# Reading a minibinder's interface with an Enterococcus Spx/MgsR protein

The starting design is an 89-residue helical minibinder that lays its first two helices against an Spx/MgsR family RNA polymerase-binding regulatory protein from Enterococcus.

Target sequence: MIKVYYLSKTNSGRTAMRWLENHNLEYVDRKITKKNPIKVHEIKKILALAENGFDDLINARTKKFQALEINENECSTEYLIGILIQNPSVIKLPIIIDEKKIVIGFNEREIRCFLSKEYRRTQLLDSGSYYLEE

Starting design: MKKLKKIGKKFQKVAFKAMRLLYQMGNEESVGEYWEVFDKLDKIKFKKDAEEIKKDLKKAKKELKKLAKKDGPEVAKLVDELIEEVLKQ

A model of the two together, with the target as the first chain:
């Protein structure tokens, strides 16, 4: 089951969900709020599936993150996870995830990884293009 | 005993890659056990007692090898890389 993480009022999160709906993909709406924060086990799964771990997850350019003055190389993983839970605005969002795959941010080419192989083949034939994804 | 060097970003990357492989293989039930050992190893960089560090490393190595036996040759290879990264520290 696909899950979409997003903060309130983000357009990119809504765009990701609209894209999934337009392609008939079921998903769970996972809004991050102060009353329902992202949890440790959720961040741990994201970190495992992300190609580059925290580098894919943390938006180090945010004023919020810079104000924390954290040296990522001198912090435990547990401490950094705690920082992300307390400061969700530093997380790169939306995050689209299932049991095996993750896409961080909305990227129309990358999010196609959630389409079945048969669906992608049909779409390419209809557009006059042929592409096989292994 | 020589100073334990800080466990760096490469160790973390190898550990996450091992857990990613477990998810991709459908063996997600094992991932929590790997996190527990990884968390212990990740925290060694903040310990100062050389005998405690030595004991913790030996125990973690044993636990990782035991877990890797269950999860196939690709996971075992990544666990060996993880142990090598820790021993370089």
């Amino acid at each position: 089951m696909i899950k979409v993480y997003y903060l309130s009022k983000t357009n990119s999160g809504r765009t990701a969900m609209r894209w999934l709906e337009n392609h008939n993909l079921e998903y769970v709406d996972r809004k991050i709020t102060k009353k329902n924060p992202i949890k440790v086990h959720e961040i741990k799964k994201i970190l495992a599936l992300a190609e580059n771990g925290f580098d894919d997850l943390i938006n180090a350019r945010t004023k919020k993150f810079q104000a924390l003055e954290i040296n990522e190389n001198e912090c435990s993983t547990e401490y950094l996870i705690g920082i992300l839970i307390q400061n969700p605005s530093v997380i790169k969002l939306p995050i689209i995830i299932d049991e095996k795959k993750i896409v961080i941010g909305f990227n129309e080419r990358e999010i196609r990884c959630f389409l079945s192989k048969e669906y992608r083949r049909t779409q390419l034939l209809d557009s006059g293009s042929y592409y096989l994804e292994e | 005993m020589k100073k334990l060097k800080k466990i760096g970003k490469k160790f973390q990357k190898v550990a996450f890659k091992a857990m990613r492989l477990l998810y991709q293989m459908g063996n997600e039930e094992s991932v929590g056990e790997y996190w527990e050992v990884f968390d212990k190893l990740d925290k060694i960089k903040f310990k100062k007692d050389a005998e405690e560090i030595k004991k913790d490393l030996k125990k973690a190595k044993k636990e990782l090898k035991k877990l890797a036996k269950k999860d196939g040759p690709e996971v075992a290879k990544l666990v060996d890389e993880l142990i090598e990264e820790v021993l370089k520290q």

On the binder's first helix, F16, R20 and Y23 cover a helical stretch of the target around L47, A48 and L49. On its second, F38, D42 and F46 meet the target's E74 to T77 segment, and W35 touches the target's K44 and T77.

Nothing here has been tested at the bench: all structures and binding effects are computed. Each mutant is compared with the baseline, the best design up to that point.

## 1. Positions 11 and 12

Can a mutant with F to Y at position 11 and Q to M at position 12 out-bind the starting design? Yes, it is predicted to, and it becomes the baseline.

Position 11, on the first helix, has no lasting target contact with either ring. Its neighbour Q12 packs on the target's F54 and hydrogen-bonds to T77, whereas M12 only grazes T77. Binder K9 also loses its salt bridge to the target's D55, and F16 and W35 lose some packing. These losses do not explain the gain, and neither swap can be credited alone.

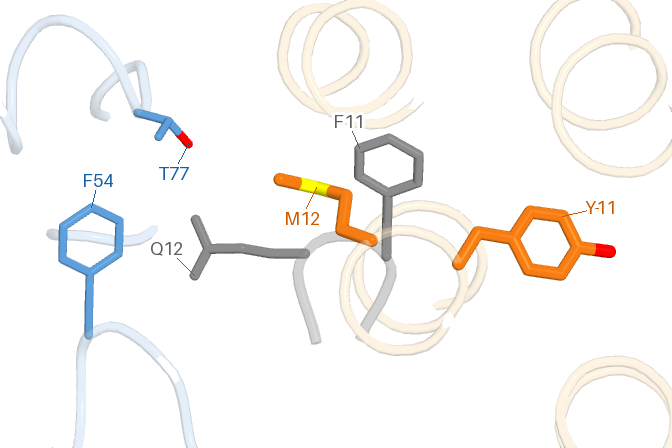
Q to M at position 12 and F to Y at position 11, with old side chains gray, new ones orange, and target residues F54 and T77 blue. Throughout, dashed lines are the polar contacts of just the one model drawn; the text goes by what most predictions agree on, which may be fewer bonds.

## 2. Position 16

Does F to W at position 16 make a stronger binder, a weaker binder, or no difference? A weaker binder, by prediction.

F16, midway along the first helix, packs on the target's L47 and A48. Tryptophan hydrogen-bonds to their backbone and packs on A48, A50 and E51. The added contacts bring no benefit, perhaps because the larger ring is awkward to accommodate.

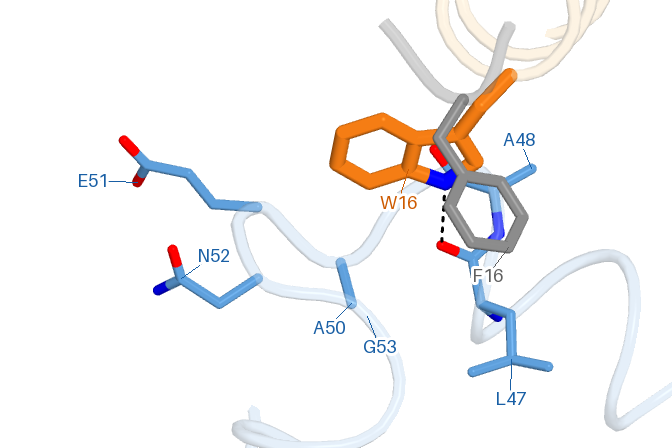
F to W at position 16, beside target residues L47, A48, A50 and E51.

## 3. Position 23

Is predicted binding diminished by Y to V at position 23? Yes, greatly.

Y23, late in the first helix, lies across the target's K45, A48 and L49. Valine keeps only L49. A short, branched side chain probably cannot span the surface that the flat ring covers.

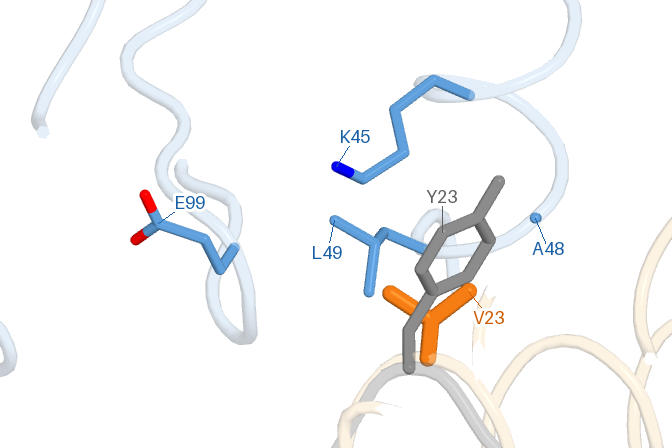
Y to V at position 23, with target residues K45, A48 and L49.

## 4. Positions 19 and 45

Does a mutant with M to Y at position 19 and K to P at position 45 show enhanced affinity? No, its predicted affinity is much lower, and it has no reliable placement on the target.

In the baseline, M19 packs on the target's A48, and the binder's K45 hydrogen-bonds to the backbone of the target's C75. Tyrosine may crowd the first site, while proline lacks lysine's amine and could distort the second helix. Either or both could be responsible.

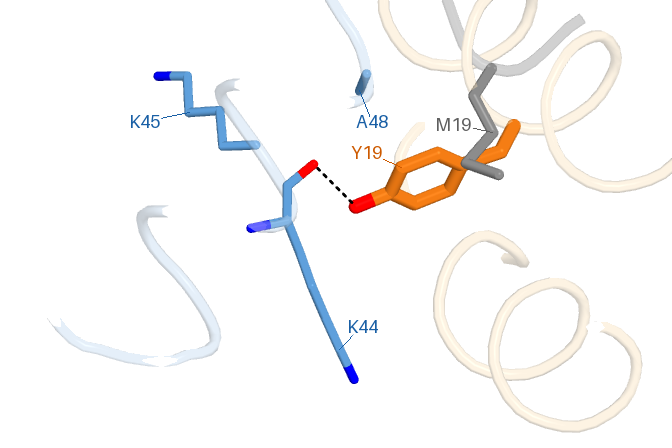
M to Y at position 19, near target residues K44, K45 and A48.

## 5. Position 23

Would Y to F at position 23 hurt how this binder sticks? Yes, it is predicted to hurt.

Phenylalanine packs on the target's K45, A48 and L49, just as tyrosine does. The missing hydroxyl therefore seems to matter, although no hydrogen bond from it appears in the baseline and the contacts leave the loss unexplained.

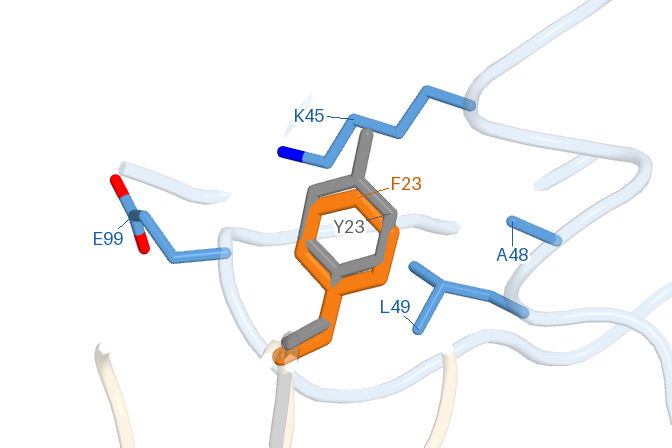
Y to F at position 23, with target residues K45, A48, L49 and E99.

## 6. Positions 35 and 38

How does W to D at position 35, paired with F to T at position 38, rate for binding? Very harmful, most likely: the prediction settles on no convincing arrangement.

These second-helix rings pack on the target's K44 and T77, respectively. Small polar replacements offer far less nonpolar surface, a plausible cause of the loss, though their separate shares are unknown.

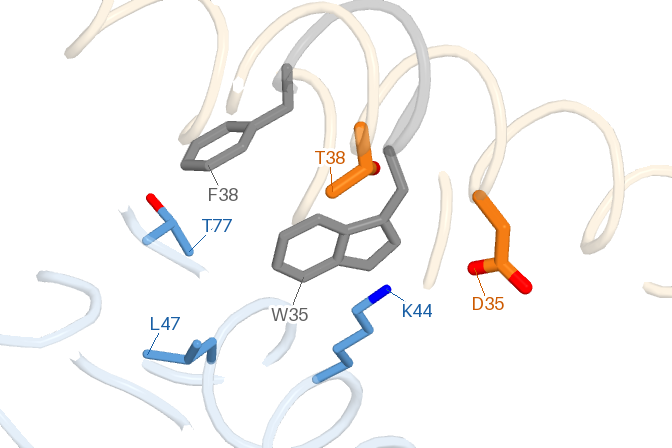
W to D at position 35 and F to T at position 38, laid onto the baseline's pose near target residues K44, L47 and T77.

## 7. Position 42

Can the mutant with D to I at position 42 out-bind the baseline? No, it is predicted to fall far short, with its position on the target uncertain.

D42, on the second helix, packs on the target's S76 and T77 and hydrogen-bonds to both the backbone and side chain of T77. Isoleucine's side chain cannot hydrogen-bond, so the swap probably removes a polar anchor.

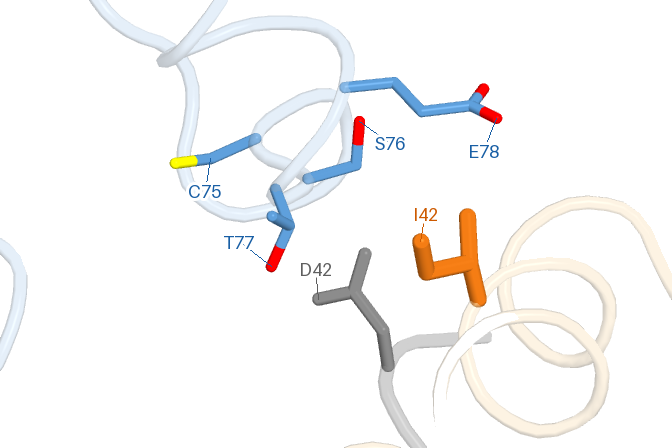
D to I at position 42, beside target residues C75 through E78.

## 8. Position 23

Where does Y to W at position 23 belong: stronger, weaker, or unchanged? Much weaker, according to the prediction.

Tryptophan keeps tyrosine's packing on the target's K45 and A48 but loses L49. With both smaller and larger replacements faring worse, this site appears to need a particular fit that aromatic character alone does not supply.

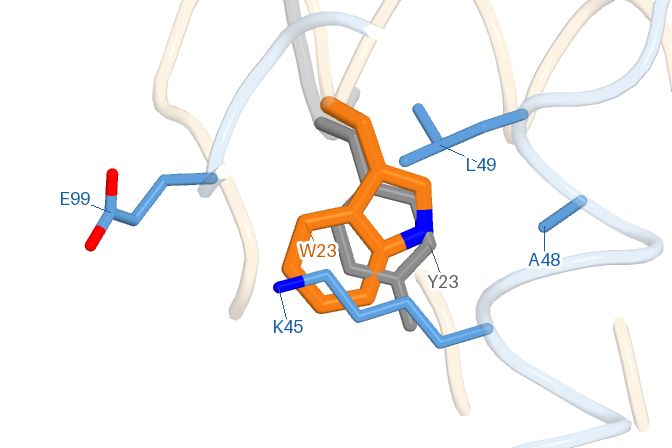
Y to W at position 23, with target residues K45, A48 and L49.

## 9. Position 16

Is binding diminished by E to replace F, that is, F to E at position 16? No, it is predicted to stay about the same, and the baseline stands.

The ring's packing on the target's L47 and A48 gives way to a faint touch on A48. That a charged residue does about as well suggests the ring contributes little overall.

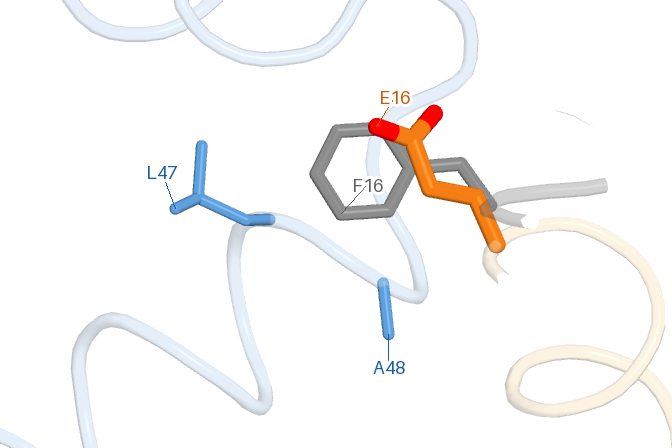
F to E at position 16, near target residues L47 and A48.

## 10. Positions 23 and 24

Does Y to F at position 23, together with Q to M at position 24, enhance affinity? No, computed affinity is diminished.

F23 again keeps the packing on the target's K45, A48 and L49. Next along the helix, glutamine and methionine alike only brush the target's K100. The result resembles that of F23 alone, with no sign that M24 compensates.

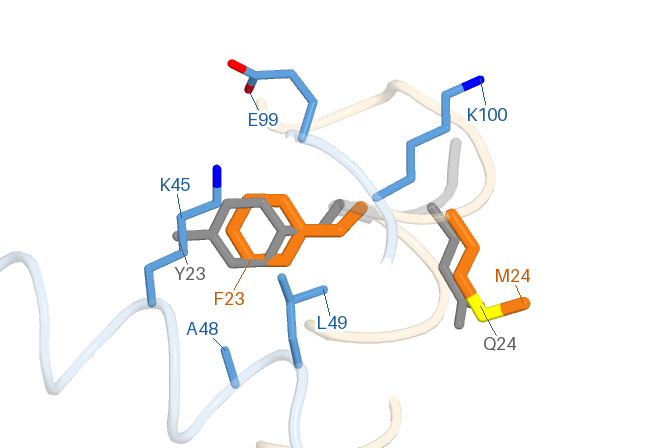
Y to F at position 23 and Q to M at position 24, with target residues K45, A48, L49 and K100.

## 11. Position 19

Would M to R at position 19 hurt binding? Yes, it is predicted to hurt badly, leaving no dependable binding pose.

M19 rests on the target's A48, whose methyl group offers nothing to pair with a charge. Arginine and the earlier tyrosine are both bulkier and more polar than methionine, so this may be a snug nonpolar site. Only arginine is tested alone.

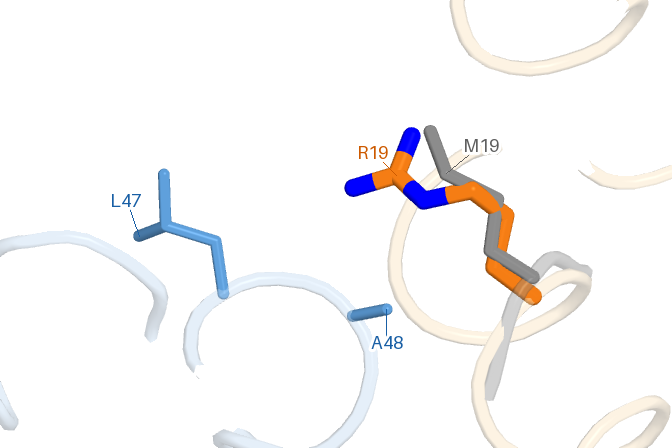
M to R at position 19, beside target residues L47 and A48.

## 12. Position 23

How should Y to R at position 23 be rated? Most likely very harmful, as the modelled binder finds no definite seat.

Tyrosine's ring covers the target's K45, A48 and L49. Arginine brings a flexible chain and a positive charge to this largely nonpolar patch beside a lysine, which probably suits it in neither shape nor charge.

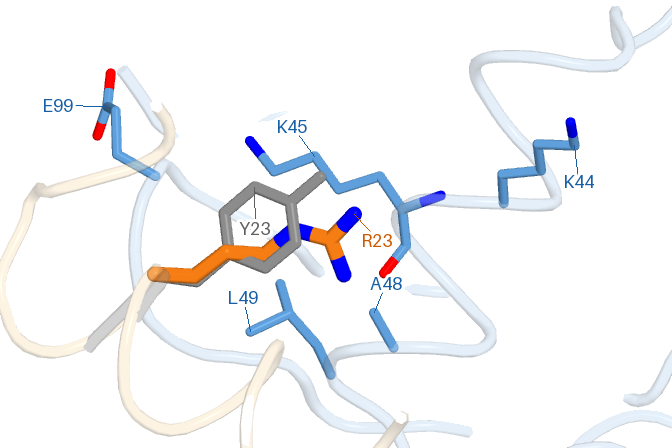
Y to R at position 23, laid onto the baseline's pose near target residues K45, A48 and L49.

## 13. Positions 9 and 35

Can a mutant with K to N at position 9 and W to Q at position 35 out-bind the baseline? No, predicted binding is far weaker, and the docking is unresolved.

K9, early in the first helix, hydrogen-bonds to the target's N73, and W35 packs on the target's K44. Asparagine may be too short to reach, and glutamine lacks the broad ring. W35 is also replaced in mutant 6, which casts suspicion on its loss without proving the case.

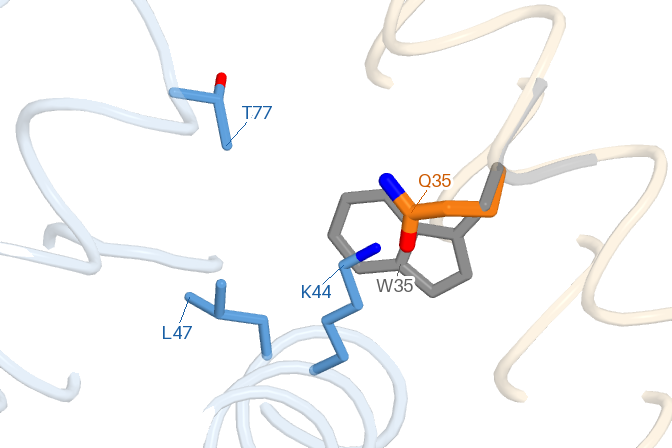
W to Q at position 35, laid onto the baseline's pose near target residues K44, L47 and T77.

## 14. Position 16

Is F to L at position 16 a stronger binder, a weaker one, or no change? Stronger, the prediction says, and this mutant becomes the baseline.

Leucine only skims the target's L47 and A48, where phenylalanine packs against them. Binder W35 now reaches L47 as well as K44. One reading is that a modest nonpolar residue lets the helices settle better: tryptophan adds bulk, while glutamate sheds bulk but brings a charge.

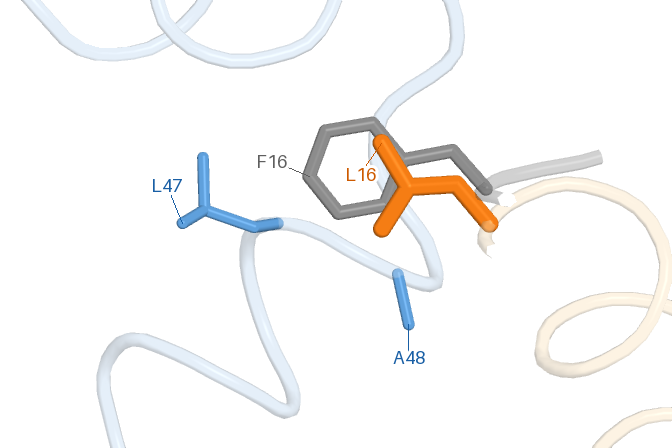
F to L at position 16, with target residues L47 and A48.

## 15. Positions 16 and 35

Is binding diminished by L to F at position 16 plus W to R at position 35? Yes, sharply in the prediction, and the binder adopts a different pose.

Position 16 moves from light contact with the target's L47 and A48 to packing on L49, A50 and E51. R35 trades tryptophan's packing on K44 and L47 for a hydrogen bond to the L47 backbone. The previous baseline holds its pose with F16, so R35 is the likely cause of the shift.

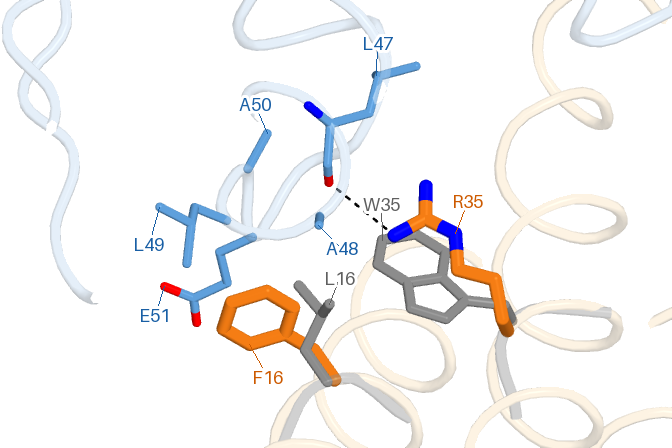
L to F at position 16 and W to R at position 35, with the old binder laid onto the new pose near target residues L47 through E51.

## 16. Positions 8 and 78

Does G to A at position 8, with L to F at position 78, enhance affinity? No, predicted affinity is comparable, so neither swap is kept.

These binder positions, on the first and fourth helices, make no sustained target contact before or after. Elsewhere, D39 gains a salt bridge to the target's K44, and D42 gains a hydrogen bond to the E78 backbone while losing one to T77. W35 loses the target's L47, and binder K45 loses its bond to C75. The gains and losses may roughly cancel.

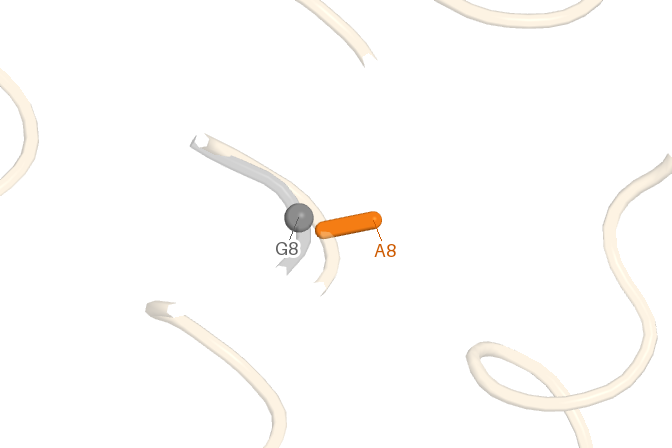
G to A at position 8, with no target residue close enough to be drawn.

## The resulting design and what the target favors

The best design is mutant 14, which carries F to Y at position 11, Q to M at position 12 and F to L at position 16. It is predicted to bind far better than the start, with a confidently modelled interface.

Final design: MKKLKKIGKKYMKVALKAMRLLYQMGNEESVGEYWEVFDKLDKIKFKKDAEEIKKDLKKAKKELKKLAKKDGPEVAKLVDELIEEVLKQ

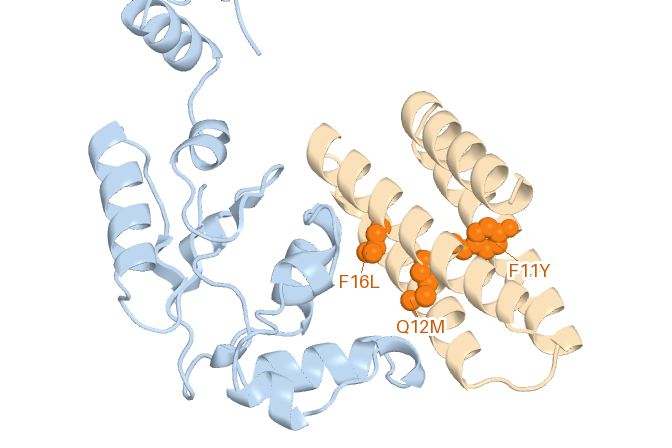
The whole final complex, with the target pale blue, the binder pale orange, and side chains that differ from the start as orange spheres.

On the first helix, the predictions favor tyrosine at position 23 across the target's K45, A48 and L49, methionine at 19 against A48, and a modest nonpolar residue such as leucine at 16. On the second, they favor aspartate at 42 to hydrogen-bond with the target's T77 and, on evidence from paired swaps, tryptophan at 35 against K44 and L47. Binder K9, R20, F38, K45 and F46 complete the interface, though none is tested alone.

The predictions argue against every replacement tried for Y23, arginine at 19, a nonpolar residue such as isoleucine at 42, polar substitutes for W35, and extra bulk at 16, even when that bulk adds contacts.